Designing an antibody Fv against ribosomal protein uS8

The target is small ribosomal subunit protein uS8: MTMSDPIADMLTRIRNANTAKHDTVDVPASKMKIAIAEILLKEGYIKSFEIEEVGSFKTIHITLKYGKDKNEKVITGLKRISKPGLRVYANSTELPRVLGGLGVAIISTNKGVLTDKAARNANVGGEVLAFIW

The starting binder is an antibody Fv, with one heavy and one light variable domain: VH: QVQLVQSGAEVKKPGASVKLSCKASGYDLDFQVIHWVRQAPGQSLEWLGWIILDFPSTQYSQKFQDRVTITRDTSARTSYMELSSLRSGDTAVYFCARDPDDDDGLYFEYWGKGTLVTVSS VL: DIQMTQSPDSLAVSLGERATINCKSSQSLFYEFSGKNYLAWYQQKPGQPPKVLIYWASTRLSGVPDRFSASGSGTDFTLTISSLQAADVAVYYCHQRLSVDTTFGQGTKVEIK

Folding the sequences together gives this model.
Amino acid sequence: MTMSDPIADMLTRIRNANTAKHDTVDVPASKMKIAIAEILLKEGYIKSFEIEEVGSFKTIHITLKYGKDKNEKVITGLKRISKPGLRVYANSTELPRVLGGLGVAIISTNKGVLTDKAARNANVGGEVLAFIW
Amino acid sequence: QVQLVQSGAEVKKPGASVKLSCKASGYDLDFQVIHWVRQAPGQSLEWLGWIILDFPSTQYSQKFQDRVTITRDTSARTSYMELSSLRSGDTAVYFCARDPDDDDGLYFEYWGKGTLVTVSS
Amino acid sequence: DIQMTQSPDSLAVSLGERATINCKSSQSLFYEFSGKNYLAWYQQKPGQPPKVLIYWASTRLSGVPDRFSASGSGTDFTLTISSLQAADVAVYYCHQRLSVDTTFGQGTKVEIK
Repeated sequence: MTMSDPIADMLTRIRNANTAKHDTVDVPASKMKIAIAEILLKEGYIKSFEIEEVGSFKTIHITLKYGKDKNEKVITGLKRISKPGLRVYANSTELPRVLGGLGVAIISTNKGVLTDKAARNANVGGEVLAFIW
Repeated sequence: QVQLVQSGAEVKKPGASVKLSCKASGYDLDFQVIHWVRQAPGQSLEWLGWIILDFPSTQYSQKFQDRVTITRDTSARTSYMELSSLRSGDTAVYFCARDPDDDDGLYFEYWGKGTLVTVSS
Repeated sequence: DIQMTQSPDSLAVSLGERATINCKSSQSLFYEFSGKNYLAWYQQKPGQPPKVLIYWASTRLSGVPDRFSASGSGTDFTLTISSLQAADVAVYYCHQRLSVDTTFGQGTKVEIK
């Protein structure tokens, strides 16, 4: 129920770095955040990511993706959906579609963190964490 | 500018239903959560529920869930709230409201002007 | 369901003097993963919808005068108007946003003495 709150910092860091046209952004690692980074990579929103260890702490080092120049953003928007005080859930038949399917919804399910398409294919629903487009 | 425009006052008899509307306008049209809140004369505010305009997700107050239905028309950017089995205690001003556009705010920043519903025999 | 109880129900204060409104919740409004208290304060004048003054228990919104401040954590919260002005005559509500059934206090009417 409360797992979505640790990702708010991740989404804010990515949004800020993308708006500022930075090459990279660092995010404190967790299982859920790594799963989100994997989705971003697989869906083509970021160029790459690596897990870096500094002492006992792990950091996700994300390389941001742009078009021909940094004015052409690959991530055009990030929106946090479910949060404390406004928890948003969807079952497998009512999963949201972002920009008619051109964007992605990130869903926390009992089978892990999935895109809306992957969750639909797995016939699972869950907490709607974020929209990306 | 975010604006919430509500339908006009209603007078109803006990046992009837009322359906109110709230049209949202403004710059953030990609994702909108509309809350419904009422206030009886001289009383505090009571939250009824919320709906997302962009996809089918709703949440109802436990107190009202048996009598309230909140619906949407996404193309019209309008939420509707229907309250059934009206009784005199349902006389109130019914507001719609929105959270702020940013991810961190959880307070009703934008309010409609409210719709007075009077239930009398 | 989280019950919100305000005190006093009404308060008469001379112009320029301090007004203090208390709000108590039946459960803690502190959420450890965010480190925040999910409590807001609203001002409502007759014939108008409420207007938010403060959120996260103590954060004043932009445009809200400095004479409004708030404090508290857990279950006990306070709104203070340091120097009451005529424009501050209103009913004040606390509001919790932690539970699904978000709830308001019963209100505190502030008047000029």

Residues are numbered sequentially along each chain, without an antibody numbering scheme. Binder residues are marked heavy or light, and the others belong to the target. All structures and effects described here come from computer prediction, and none is measured.

The site centers on the target loop from Ile81 to Arg87 and the strands on either side. Ile81, Leu86, Val88, Pro96 and Phe131 offer nonpolar surface, initially met by heavy Phe31, Val33, Trp50, Ile52 and Phe55. Arg15, Lys79, Arg80 and Lys83 offer positive charge and face the aspartate-rich heavy CDR3. Light CDR1 lies against Pro84 and the target's N-terminus. Each candidate is compared with the parent, the best design up to that point.

The first candidate changes light tyrosine 31 to threonine and light tyrosine 38 to phenylalanine. Predicted binding is greatly reduced. In the parent, both rings rest on Pro84, and light Tyr31 also meets Thr2 and hydrogen bonds to Asp5. Aromatic rings stack well on proline, and threonine has neither the ring nor the reach, while phenylalanine gives up only a hydroxyl. The candidate cannot be placed reliably on the target, so its contacts are unknown and neither swap can be singled out.

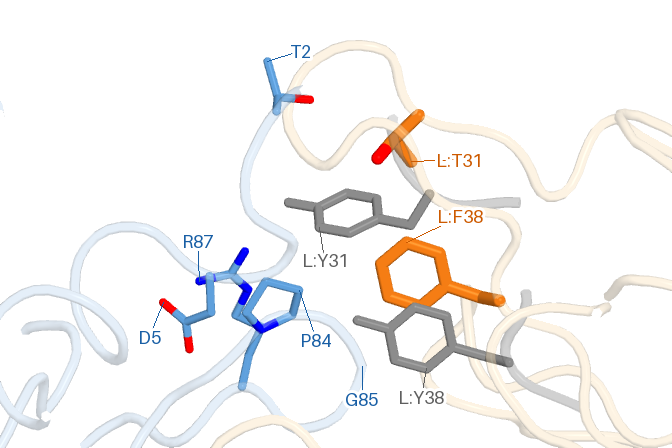
Light tyrosine 31 to threonine and light tyrosine 38 to phenylalanine near Asp5 and Pro84, with old side chains gray, new ones orange and target residues blue. Each close-up shows one of several predicted models, with close polar atoms joined by dashes; the text counts only contacts that most of the models share.

Changing heavy isoleucine 52 to tryptophan and light phenylalanine 33 to glycine is predicted to stabilize the complex. Heavy Ile52 touches Val88, and the larger indole extends to Lys79 and Ile81 as well. Heavy Phe31 gives up Ile81 and finds Trp133. Light position 33 loses its contact with Thr2 and only grazes Met3 through Asp5. Either broader nonpolar coverage or a less bulky light loop could account for the gain. This design becomes the parent.

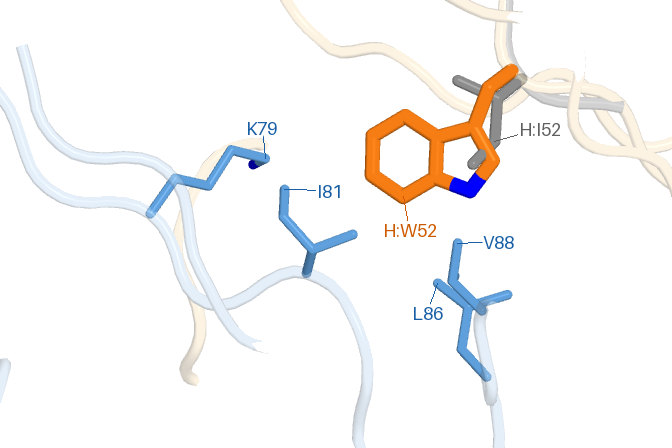
Heavy isoleucine 52 to tryptophan, with Lys79, Ile81, Leu86 and Val88.

Next come heavy aspartate 101 to leucine and light serine 34 to lysine. Predicted affinity falls sharply. Heavy Asp101 has a backbone hydrogen bond with Lys79, which the leucine hardly touches. Light position 34 is marginal both before and after, moving from Ser4 and Asp5 to Met3. Light Arg97 gains a hydrogen bond to the Gly85 backbone, but removing an acid beside a lysine and adding a base probably suits this positive surface poorly. The parent stays.

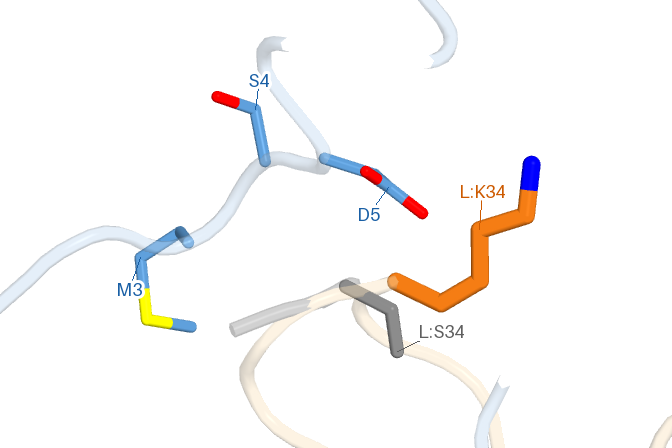
Light serine 34 to lysine, with Met3, Ser4 and Asp5.

With heavy phenylalanine 55 to tyrosine and heavy aspartate 102 to valine, predicted binding is much reduced. The parent's heavy Phe55 sits among Val88, Pro96 and Phe131, where an added hydroxyl might be buried without a partner. Heavy Asp102 only brushes Lys83, although its charge could matter at a distance. No dependable binding mode emerges, so both explanations are tentative, and the swaps are dropped.

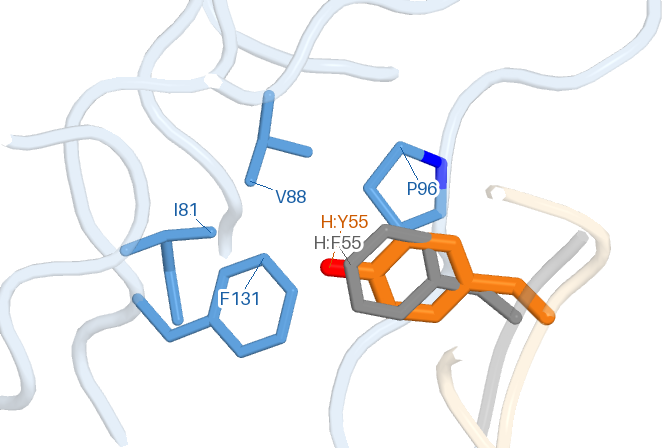
Heavy phenylalanine 55 to tyrosine, laid onto the parent's pose, with Ile81, Val88, Pro96 and Phe131.

Heavy valine 33 to aspartate, paired with light serine 34 to asparagine, is predicted to destabilize the complex. Both heavy side chains make only glancing contact with Leu86, and light position 34 remains at the fringe of Ser4. The contacts therefore explain little. One possibility is the cost of stripping water from a carboxylate next to a leucine. Neither swap is kept.

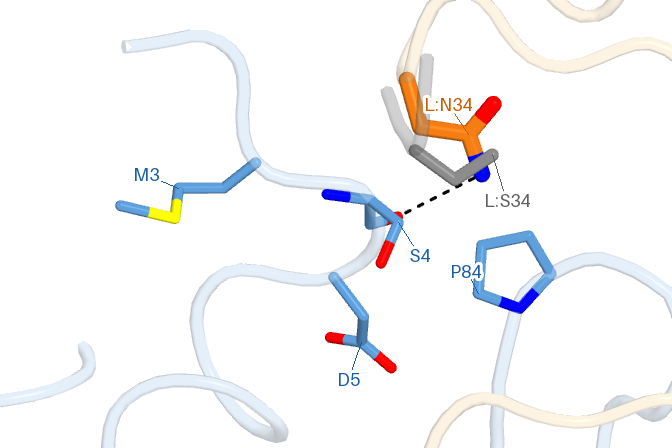
Light serine 34 to asparagine, with Met3, Ser4, Asp5 and Pro84.

The following candidate changes heavy aspartate 30 to leucine and heavy leucine 106 to isoleucine, and predicted affinity rises. Heavy Asp30 has no lasting contact, whereas leucine settles against Trp133, a natural partner for a nonpolar side chain. Heavy Ile106 retains Gly85 and adds Lys83. Nearby, heavy Gly105 gains a backbone hydrogen bond with Lys83, and light Trp56 meets Ser4. These additions appear to outweigh a new approach of heavy Asp104 to the like-charged Asp5. Both swaps enter the parent.

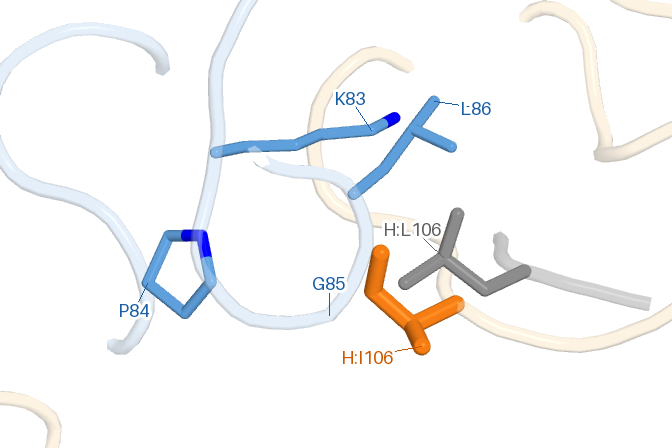
Heavy leucine 106 to isoleucine, with the target loop from Lys83 to Leu86.

Heavy phenylalanine 31 to arginine and heavy aspartate 104 to asparagine together are predicted to destabilize the complex severely. The ring lies against Val98, Phe131 and Trp133, but arginine leaves that patch and brings its positive charge up to Lys79. Heavy Asn104 removes the repulsion with Asp5, yet also loses a hydrogen bond to Ser4. Heavy Leu30 picks up Leu99. Trading nonpolar packing for like charges is a plausible cause of the loss, and the parent stands.

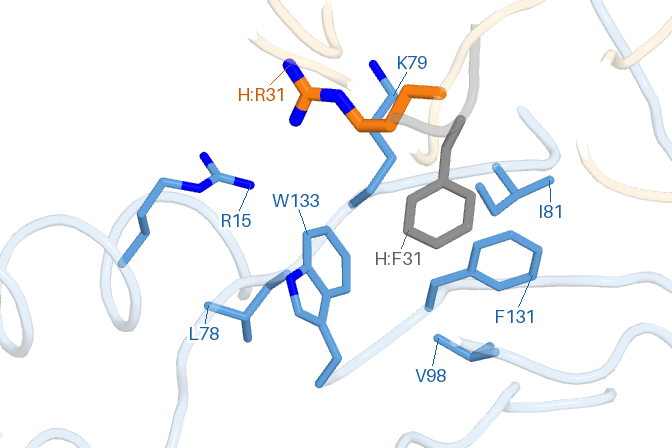
Heavy phenylalanine 31 to arginine, with Lys79, Ile81, Val98, Phe131 and Trp133 among the surrounding residues.

For heavy tryptophan 50 to tyrosine with heavy isoleucine 106 to phenylalanine, predicted binding is reduced. Heavy Tyr50 keeps Leu86 and adds a hydrogen bond to the Arg87 backbone. Heavy Phe106 adds Leu86 to Lys83 and Gly85, and the light chain gains backbone hydrogen bonds with Asp5 and Gly85. However, heavy Asp103 and Gly105 lose their backbone hydrogen bonds with Lys83. The larger ring may push CDR3 out of register, and new contacts evidently do not guarantee a better prediction. The pair is set aside.

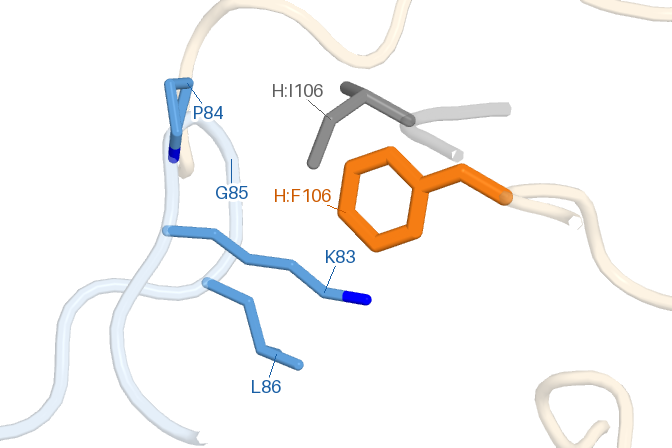
Heavy isoleucine 106 to phenylalanine, with Lys83, Pro84, Gly85 and Leu86.

Another candidate carries heavy tryptophan 52 to leucine and light serine 34 to glycine. Its predicted affinity falls steeply. Leucine keeps Val88 but no longer reaches Ile81. Light Gly34 replaces side-chain packing on Ser4 with a hydrogen bond between backbones, and heavy Pro56 gains Glu94. These modest changes do not readily explain so large a drop. Uncovering Ile81 may contribute, as may the flexibility of another glycine in light CDR1. The parent is retained.

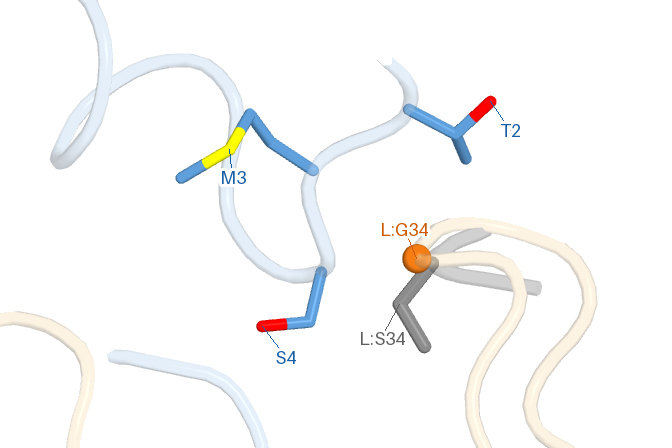
Light serine 34 to glycine, with Thr2, Met3 and Ser4.

When heavy phenylalanine 31 goes to histidine and heavy tryptophan 50 to phenylalanine, predicted binding is strongly reduced. Histidine keeps Phe131 and touches Lys79, but loses Val98 and Trp133. Heavy Phe50 still meets Leu86. Light CDR3 gains contacts with Gly85 and Arg87, while light Ser34 and Lys36 leave Ser4. Taken with the arginine result, this suggests that heavy position 31 prefers a nonpolar side chain, though neither swap there is tested alone. Nothing is carried forward.

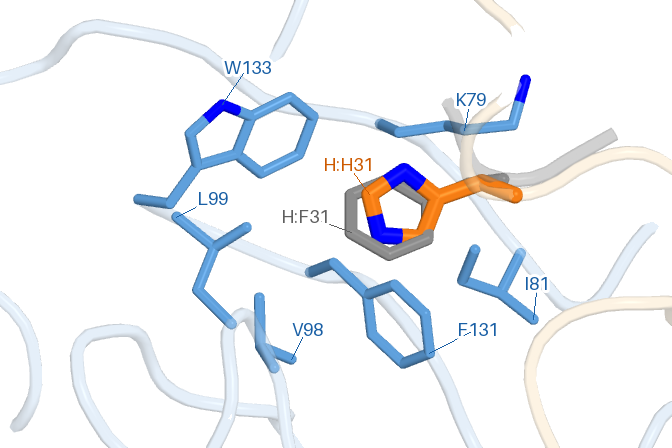
Heavy phenylalanine 31 to histidine, with Lys79, Ile81, Val98, Leu99, Phe131 and Trp133.

Now heavy tryptophan 52 goes to valine and heavy glycine 105 to alanine. Predicted binding is improved. Valine lets go of Ile81 and scarcely reaches Val88, but heavy Phe31 moves onto both, leaving Val98, Phe131 and Trp133. Heavy Leu30 gains Leu99. Heavy Ala105 preserves the backbone hydrogen bond with Lys83 and may stiffen the loop. Bulk at heavy position 52 is thus dispensable in this setting, perhaps because a neighbor covers Ile81, which is not seen with leucine. This candidate is the new parent.

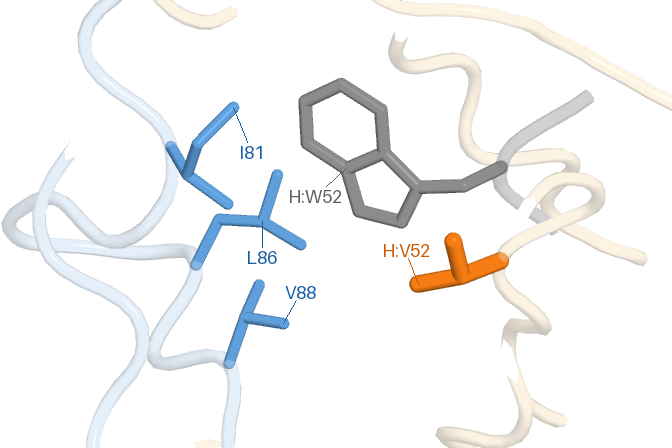
Heavy tryptophan 52 to valine, with Ile81, Leu86 and Val88.

Heavy proline 56 to leucine and light glycine 35 to valine leave predicted binding essentially unchanged. Leucine rests on Glu94 as proline does, and light position 35 has no consistent target contact in either form. Both seem to be tolerant edge positions, and the parent continues.

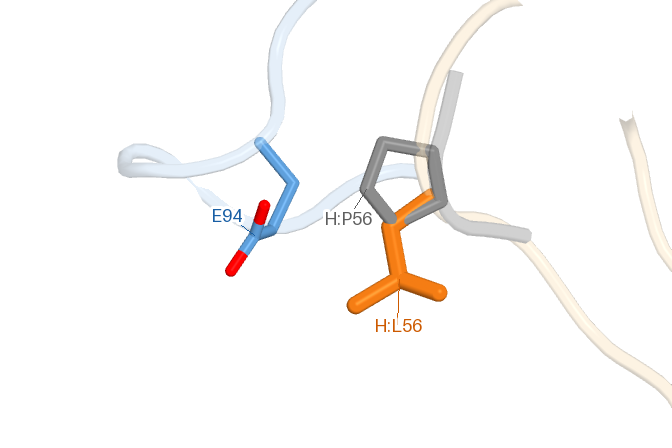
Heavy proline 56 to leucine, beside Glu94.

With heavy serine 57 to glycine and light glycine 35 to tyrosine, predicted affinity stays about level. The serine's hydrogen bond to the Tyr89 backbone disappears. Heavy Trp50 also loses Val88, and heavy Phe55 loses Ala90 and Val128. Light Tyr35 reaches Met3, which may compensate, or the lost contacts may count for little. The swaps are not adopted.

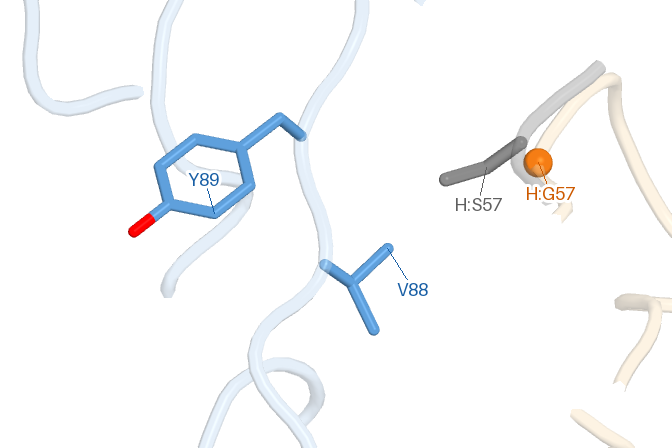
Heavy serine 57 to glycine, with Val88 and Tyr89.

Changing heavy serine 57 to phenylalanine and heavy aspartate 101 to glutamate is predicted to destabilize the complex. The new ring trades the Tyr89 hydrogen bond for Val88, Ala90 and Pro96, but heavy Trp50 loses Val88 and heavy Phe55 loses Val88 and Ala90. It seems to compete for surface already covered. Glutamate fails to keep the aspartate's salt bridge with Lys79, although heavy Asp103 takes up that role. The parent stays.

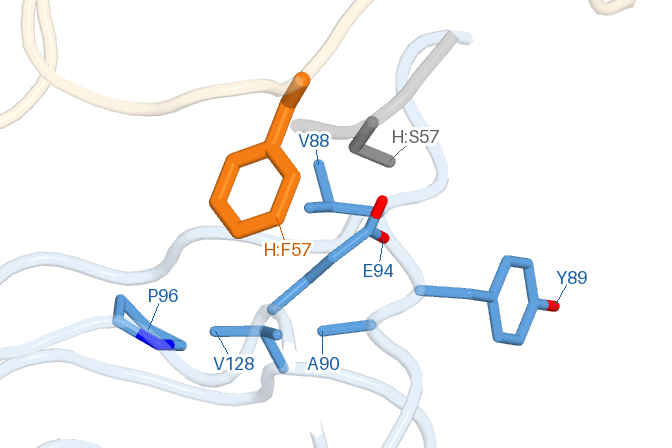
Heavy serine 57 to phenylalanine, with Val88, Tyr89, Ala90 and Pro96 among its neighbors.

The best design overall is the one that introduces heavy Val52 and Ala105: VH: QVQLVQSGAEVKKPGASVKLSCKASGYDLLFQVIHWVRQAPGQSLEWLGWIVLDFPSTQYSQKFQDRVTITRDTSARTSYMELSSLRSGDTAVYFCARDPDDDDAIYFEYWGKGTLVTVSS VL: DIQMTQSPDSLAVSLGERATINCKSSQSLFYEGSGKNYLAWYQQKPGQPPKVLIYWASTRLSGVPDRFSASGSGTDFTLTISSLQAADVAVYYCHQRLSVDTTFGQGTKVEIK

It also inherits heavy Leu30, heavy Ile106 and light Gly33. Its predicted binding is greatly improved over the start, and its interface is modelled with confidence.

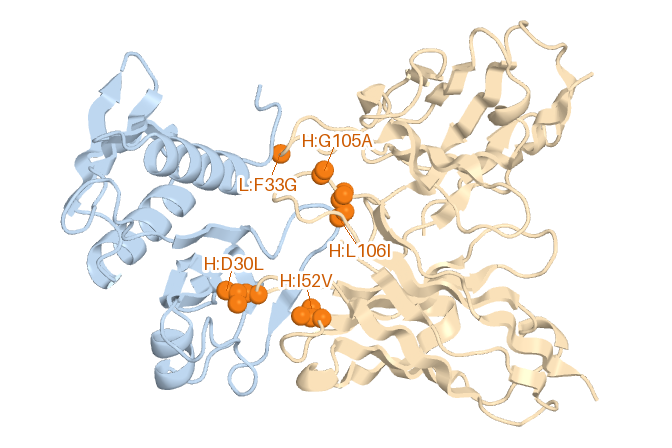
The final complex, with the target pale blue, the binder pale orange and side chains that differ from the start as orange spheres.

Since every swap comes with a partner, preferences at single positions remain inferences. The predictions favor nonpolar coverage by the heavy chain: Leu30 on target Leu99, Phe131 and Trp133, Phe31 on Ile81 and Val88, Trp50 on Leu86 and Val88, and Phe55 across Val88, Ala90, Pro96 and Val128. A small valine suffices at heavy position 52. In heavy CDR3, they favor Asp101 facing Lys79, Asp103 facing Arg15, backbone hydrogen bonds from Asp102 and Ala105 with Lys83, and Ile106 over Gly85 and Leu86. In the light chain, they favor keeping Tyr31 and Tyr38 on Pro84 and Ser34 beside Ser4, while light 35 and heavy 56 allow variation. They argue against polar or charged replacements at heavy 31, 33 and 55, smaller rings at heavy 50, removing the CDR3 aspartates, and added rings at heavy 57 or 106 that may displace existing contacts.